The target is a ubiquinol-cytochrome c chaperone domain-containing protein from Hyphomicrobiales, possibly a single domain of it: MIFGLFRKRNHNQIIVVRQYDVLTAMARQPVFYTDYDVPDTVMGRFELLSAVMILFFRRTRSSATSGQELAQEIIDAFFEDIDYSIRELGIGDNSVPKRMKKLAGMFYGRLESYAAAMDGNDRDALAAALRRNIYPTAGEEAPSMLGLADWMTMAETHLASVAEAEIATGSAILPQPGGIDKDVA

The starting binder is a nanobody, numbered sequentially along its chain: QVQLVESGGGLVQAGGSLRLSCAASGRTDDIIIMAWFRQAPGKEREFVAAVIGSVVTFYADSVKGRFTISRDNAKNTVFLQMNSLKPEDTAVYYCAAKNSYKLRFSPSYFDYWGQGTQVTVSS

Modelled complex:
């Protein structure tokens, strides 16, 4: 009841959770890790979920204030989940704030670089940014990341067509990442 | 430990423009979010705009389309370009900063504040 009282003001909380669950479910699909060259590691999952979150955030930039606030709350929920997961390991409570600031810096840096590439309609720049972020130590053996860049571009186009009502109710859906079509565009 | 100094305020006719600047000094490497707030006489301090990095921006509805926040990361300086000013924009404008990544923009979430600069818009 006590926590219920504070959470009762959070009708947006139900909407936030609904939309956040859609985004996390998208990022958990195995095809990203088997076909799109995302490493199936803790950091690879962070990178993919970050990319998915960035796509949603970018869509809400043209929305009414409630859609923008929804994206803000979803990003905050994302970092709350990370904070919880780190603390659940039962370690270094003094080090968690510093770790969280580093991860947030990484996320906003990705937002800037992916946005720059997508605003410029620059497929190669997006793939290069994904490659640098997801494979920072692999050098020339890193995959090109063109497949994921193409999915992100398709997802951005799809999200542009999503109605404002879907945004407002936390019902926006991203397109399925299907198998890679080997036909070159 | 962080000092914020605003400049660029003044008196301007309705429909006019002003550009505010805020220079940050001290331990600026911990600053994640910089923002502008304003306070009209007899009113509470209200959010105007925020920026993360150089391109991630947020605006209050009352200023969208008229105000632009930008940040020069090399100089730790944030700007507020105010166009199409209205008498309702008359206020003391405050620069604020925080080392938190939370996207909550009420005044209580900001750690550092400037002294404020007066903007007066006459009809």
């Amino acid at each position: 009841m006590i926590f219920g009282l504070f959470r009762k003001r959070n009708h947006n909380q139900i909407i936030v959770v609904r939309q956040y669950d859609v985004l996390t479910a998208m990022a958990r699909q195995p095809v990203f890790y088997t076909d799109y060259d995302v490493p199936d590691t803790v950091m690879g999952r962070f990178e993919l979920l970050s990319a998915v979150m960035i796509l949603f955030f970018r869509r809400t930039r043209s929305s009414a204030t409630s859609g923008q606030e929804l994206a803000q709350e979803i990003i905050d929920a994302f970092f709350e989940d990370i904070d919880y997961s780190i603390r659940e390991l039962g370690i270094g409570d003094n080090s968690v704030p510093k770790r969280m600031k580093k991860l947030a810096g990484m996320f906003y840096g990705r937002l800037e670089s992916y946005a720059a590439a997508m605003d410029g309609n620059d497929r190669d720049a997006l793939a290069a940014a994904l490659r640098r972020n997801i494979y920072p130590t692999a050098g020339e053996e890193a995959p090109s990341m063109l497949g994921l860049a193409d999915w992100m571009t398709m997802a951005e186009t799809h999200l542009a067509s999503v109605a404002e009502a879907e945004i407002a109710t936390g019902s926006a859906i991203l397109p399925q990442p299907g198998g890679i079509d080997k036909d070159v565009a | 430990q962080v000092q914020l100094v605003e400049s660029g305020g003044g008196l301007v006719q309705a429909g006019g423009s002003l550009r505010l600047s805020c220079a940050a000094s001290g331990r600026t490497d911990d600053i994640i979010i910089m923002a502008w707030f304003r306070q009209a006489p007899g009113k509470e301090r209200e959010f105007v705009a925020a920026v993360i990095g150089s391109v991630v921006t947020f605006y209050a509805d009352s200023v969208k389309g008229r105000f632009t926040i930008s940040r020069d990361n090399a100089k730790n300086t944030v700007f507020l370009q105010m166009n199409s000013l209205k008498p309702e924009d008359t206020a003391v404008y405050y620069c604020a900063a925080k080392n938190s990544y939370k996207l909550r923009f009420s005044p209580s979430y900001f750690d550092y504040w400037g002294q404020g600069t007066q903007v007066t818009v006459s009809s």

The site is almost entirely helical. At the start, the binder's CDR2 lies against target Phe57, Arg61, Tyr108, Leu111 and Glu112, CDR3 reaches from Gln72 through Glu80 to Met100 and Ala104, and CDR1 meets target Lys101. Every structure and outcome here is a computed prediction, with no measured affinity behind it. Replacements are always in the binder, and each design is built on and compared with the best so far, the incumbent.

The first design puts histidine in place of Phe105 in CDR3, and predicted affinity is much lower. The phenylalanine only grazes target Gln72, yet the variant cannot be placed on the target with confidence. So light a contact does not explain the loss; the ring may help support the loop.

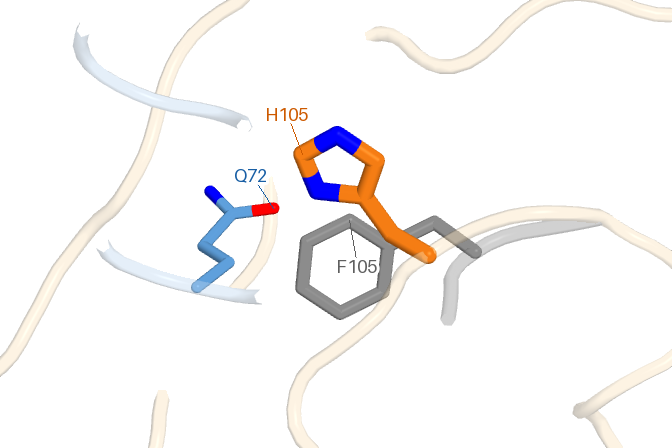
Histidine in place of Phe105 near target Gln72, with the old side chain gray, the new one orange and target residues blue. Each close-up shows one of several predicted models, with close polar atoms joined by dashes; the text follows the consensus of the predictions, so the two can differ.

With threonine in place of Gly53 in CDR2, predicted affinity is about the same. The glycine brushes target Glu112, whereas threonine rests against Tyr108. There appears to be room for a small side chain but little to gain from this one, and the incumbent stays.

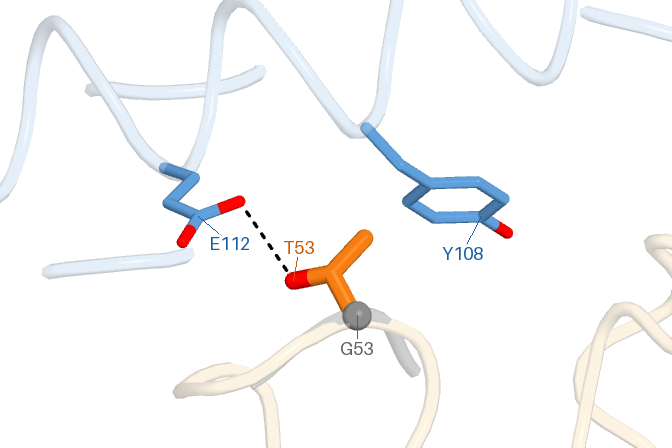
Threonine in place of Gly53, with target Tyr108 and Glu112.

Glycine in place of Ser106 in CDR3 gives higher predicted affinity. Neither residue makes lasting contact with the target, although framework Lys64 gains a hydrogen bond to the backbone of target Ser63. Glycine may let the loop settle more comfortably, but the local contacts offer no explanation. This design becomes the incumbent.

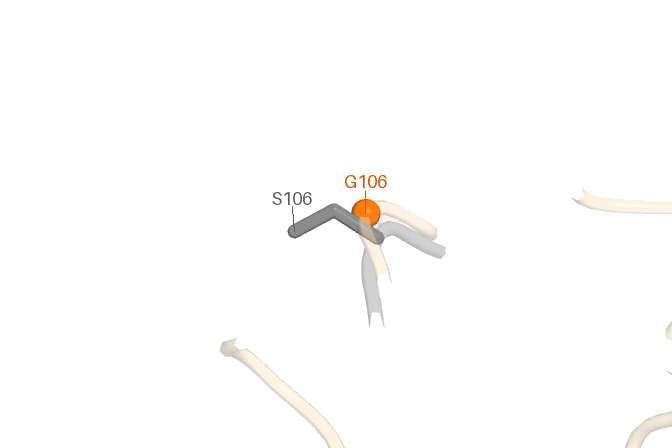
Glycine in place of Ser106, with no target residue near enough to draw.

Histidine in place of Tyr101 in CDR3 leaves predicted affinity far lower. Tyrosine nestles among target Phe79, Met100, Lys101 and Ala104 and has a backbone hydrogen bond with Tyr108. Histidine keeps only Phe79 and Ala104, while the bonds from binder Lys64 to Ser63 and from binder Asn99 to Lys101 also disappear. The smaller, more polar ring probably fills this largely nonpolar patch poorly.

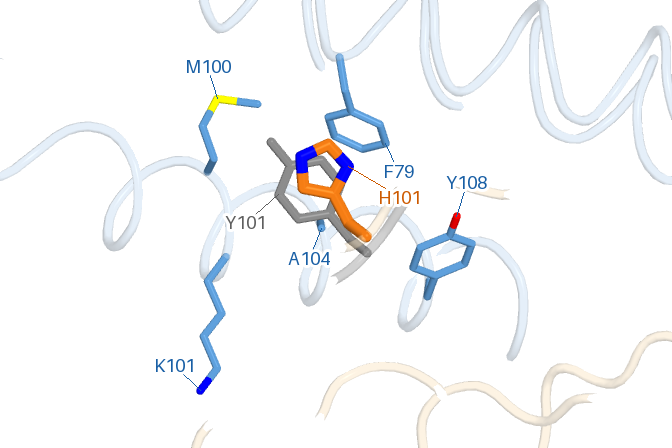
Histidine in place of Tyr101, with target Phe79, Met100, Lys101, Ala104 and Tyr108.

For proline in place of Thr57 in CDR2, predicted affinity is also much lower. Threonine hydrogen-bonds to target Arg61 through both backbone and side chain, and the proline variant has no reliable modelled placement. Proline lacks an amide hydrogen and restricts the chain's shape, so it may disrupt the backbone contact.

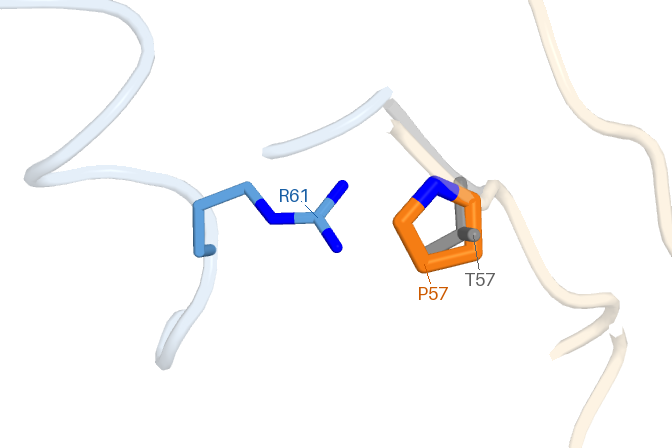
Proline in place of Thr57 beside target Arg61, with the variant laid onto the earlier design's pose.

The next design combines methionine in place of Ile52, leucine in place of Tyr101 and arginine in place of Phe105, and its predicted affinity is far lower. In the incumbent these positions touch target Tyr108, the patch around Phe79, and Gln72, respectively. No dependable complex emerges, and the loss cannot be assigned to any one replacement.

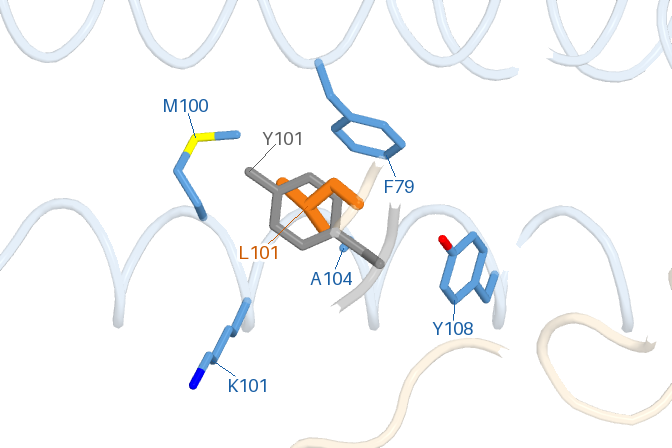
Leucine in place of Tyr101, with target Phe79, Met100, Lys101, Ala104 and Tyr108.

Glutamine in place of Asn99 in CDR3 results in lower predicted affinity. Asparagine hydrogen-bonds to target Lys101, which glutamine only skims. Binder Thr57 also loses its side-chain bond to Arg61, and binder Lys64 switches from target Ser63 to Gln68. The amide group is unchanged, so the extra methylene probably carries it out of position.

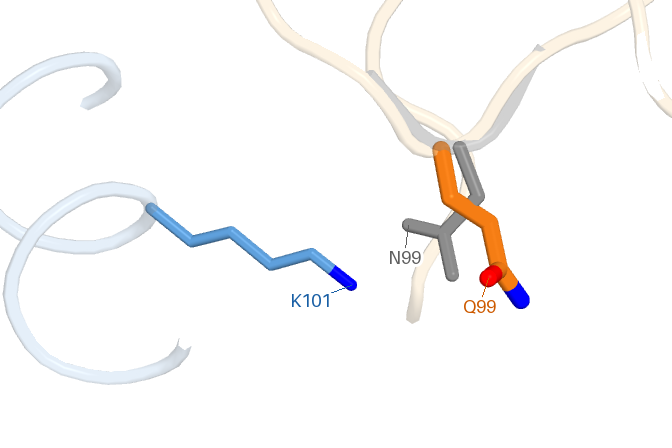
Glutamine in place of Asn99, with target Lys101.

When glutamate stands in place of Val56 in CDR2, predicted affinity is much lower. Valine sits against target Phe57 and Leu111, while the variant's position is uncertain. Burying a carboxylate against these hydrophobic residues is likely to be costly, and nearby target Glu112 could repel it.

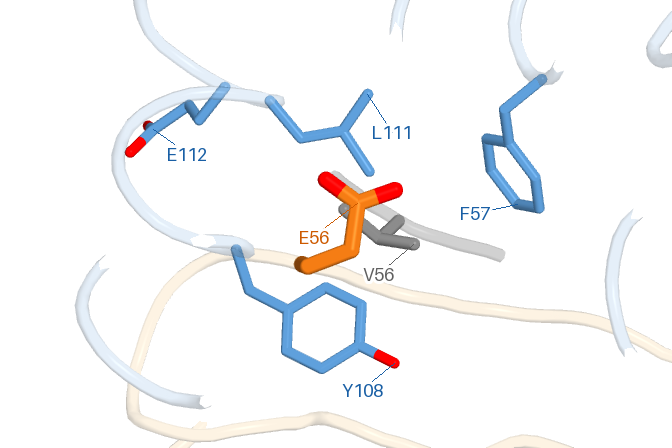
Glutamate in place of Val56, with target Phe57, Tyr108, Leu111 and Glu112.

Another design carries valine in place of Ile52, asparagine in place of Thr57 and leucine in place of Tyr101; predicted affinity is far lower. The original residues engage target Tyr108, Arg61 and the Phe79 patch, and the variant yields no trustworthy arrangement. Reduced packing at 52 and 101 could contribute, but the effects cannot be separated.

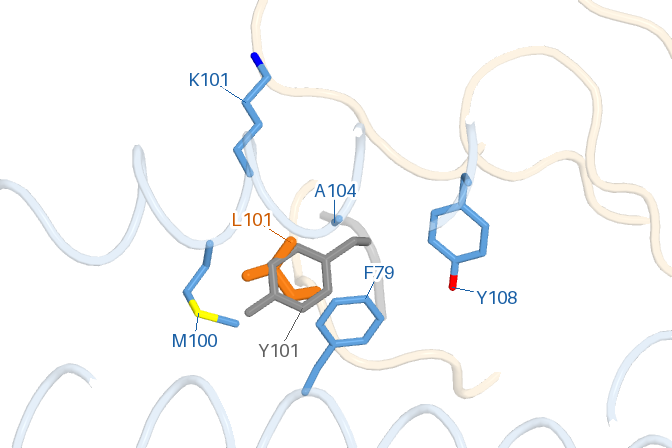
Leucine in place of Tyr101, shown against target Phe79, Met100, Lys101, Ala104 and Tyr108.

On its own, methionine in place of Ile52 in CDR2 makes predicted affinity much lower. Isoleucine leans on target Tyr108, and with methionine the binder has no well-defined placement. Both are hydrophobic, which suggests that isoleucine's particular size and branched shape matter. This replacement could have been enough to account for the earlier combination containing it.

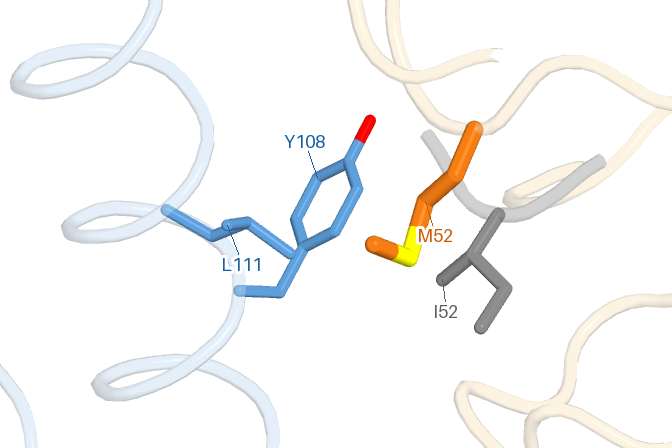
Methionine in place of Ile52, with target Tyr108 and Leu111.

Glycine in place of Tyr101 gives far lower predicted affinity. Nothing remains of the side chain that lay against target Phe79, Met100, Lys101 and Ala104, and the complex cannot be modelled reliably. Taken with the histidine result, this points to a need for a large ring here.

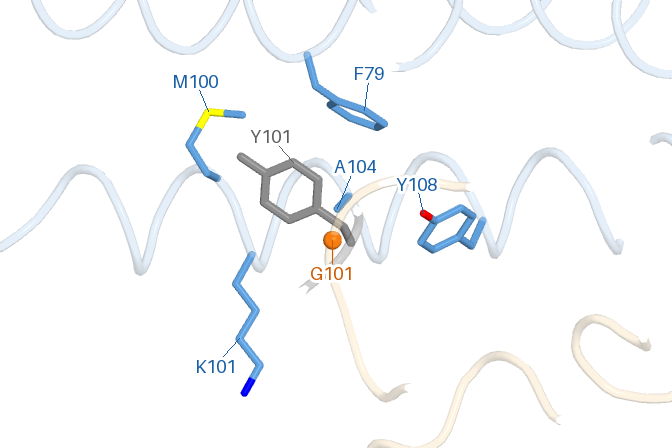
Glycine in place of Tyr101, with target Phe79, Met100, Lys101, Ala104 and Tyr108.

With asparagine in place of Lys102 in CDR3, predicted affinity is much lower. Lysine forms a salt bridge with target Glu80, whereas the variant finds no convincing position. Short, neutral asparagine presumably supplies neither that bridge nor enough surface to make up for it.

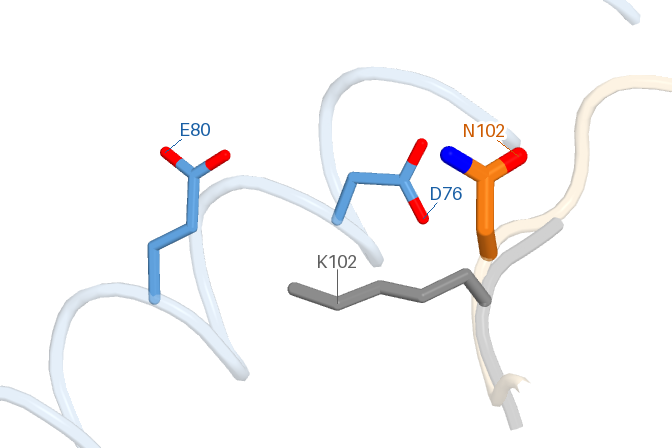
Asparagine in place of Lys102, with target Asp76 and Glu80.

Phenylalanine in place of Ile32 in CDR1 brings higher predicted affinity. Isoleucine reaches only target Lys101, but the ring extends across Ala104, Gly105 and Tyr108 as well. The small alanine and glycine probably leave a shallow stretch of helix that suits a flat aromatic group. Although binder Thr57 loses its side-chain bond to Arg61, this design becomes the incumbent, retaining Gly106.

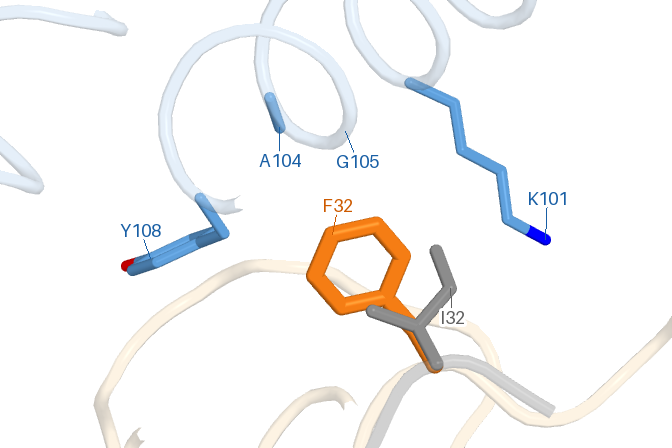
Phenylalanine in place of Ile32, with target Lys101, Ala104, Gly105 and Tyr108.

A design with threonine in place of Ser54, lysine in place of Phe58 and alanine in place of Tyr59, all in CDR2, has far lower predicted affinity. Ser54's hydrogen bond to target Glu112 and Tyr59's backbone bond to Gln68 both vanish. Phe58 lies against target Phe57, Gln68 and Gln72, but lysine instead touches and hydrogen-bonds to Tyr108. The binder shifts, pulling Phe32 off target Gly105 and Tyr108 and Val55 off Glu112. New contacts with target Asp83, Phe107 and Gly109 apparently do not compensate, and no single replacement can be blamed.

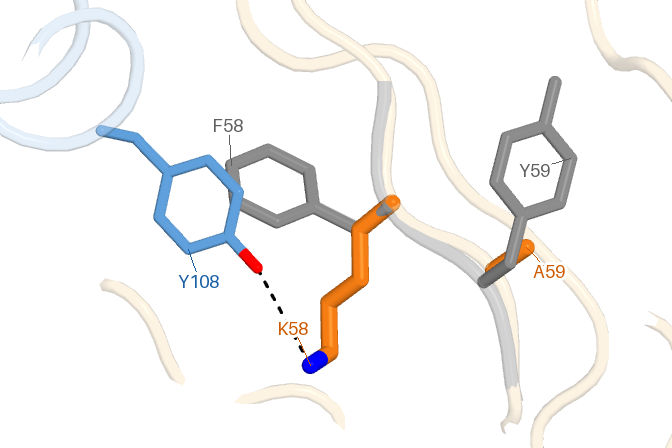
Lysine in place of Phe58 and alanine in place of Tyr59 near target Tyr108, with the old binder laid onto the new pose.

With threonine in place of Val55, isoleucine in place of Val56 and tyrosine in place of Lys102, predicted affinity is higher. Val55 merely rests against target Glu112, while threonine hydrogen-bonds to it through backbone and side chain. Ile56 keeps target Tyr108 and Leu111 and exchanges Phe57 for Glu112. Tyr102 gives up the salt bridge but spreads over target Asp76, Phe79 and Glu80, and binder Arg104 now pairs with Glu80. Backbone bonds also form from binder Ser54 to Glu112 and from binder Tyr101 to Tyr108. Position 102 therefore need not be charged, at least in this combination. The replacements share the credit, and all pass into the new incumbent.

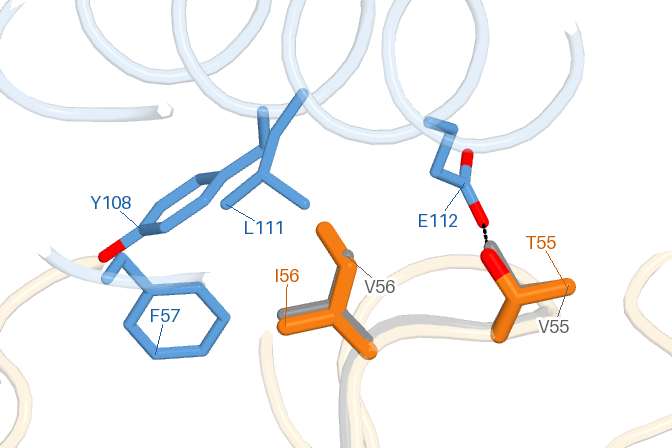
Isoleucine in place of Val56 and threonine in place of Val55, with target Phe57, Tyr108, Leu111 and Glu112.

That incumbent is the best design overall. It carries Phe32, Thr55, Ile56, Tyr102 and Gly106, with a confidently modelled interface and much higher predicted affinity than the start: QVQLVESGGGLVQAGGSLRLSCAASGRTDDIFIMAWFRQAPGKEREFVAAVIGSTITFYADSVKGRFTISRDNAKNTVFLQMNSLKPEDTAVYYCAAKNSYYLRFGPSYFDYWGQGTQVTVSS

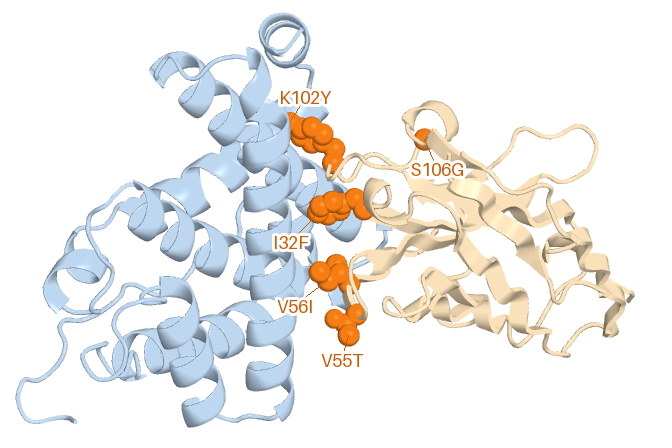
The whole final complex, with the target pale blue, the binder pale orange and side chains that differ from the start as orange spheres.

Against this target, the predictions favor aromatic coverage of the helices: binder Tyr101 in the patch around Phe79 and Met100, Phe32 over Ala104 and Gly105, and Phe58 and Phe105 beside Gln72. Branched hydrophobic residues suit binder positions 52 and 56, against target Tyr108 and Leu111, and binder Leu103 lies against Ile75 while its backbone bonds to Gln72 and Asp76. Polar partners complete the interface, with binder Ser54 and Thr55 at Glu112, the Thr57 backbone at Arg61, and Asp61 at Thr65. Target Glu80 appears to want a positive partner, either Lys102 or Arg104 alongside Tyr102. Glycine is favored at binder position 106, and asparagine over glutamine at 99. The predictions weigh against smaller residues at 101, methionine at 52, glutamate at 56, proline at 57, asparagine at 102 and histidine at 105.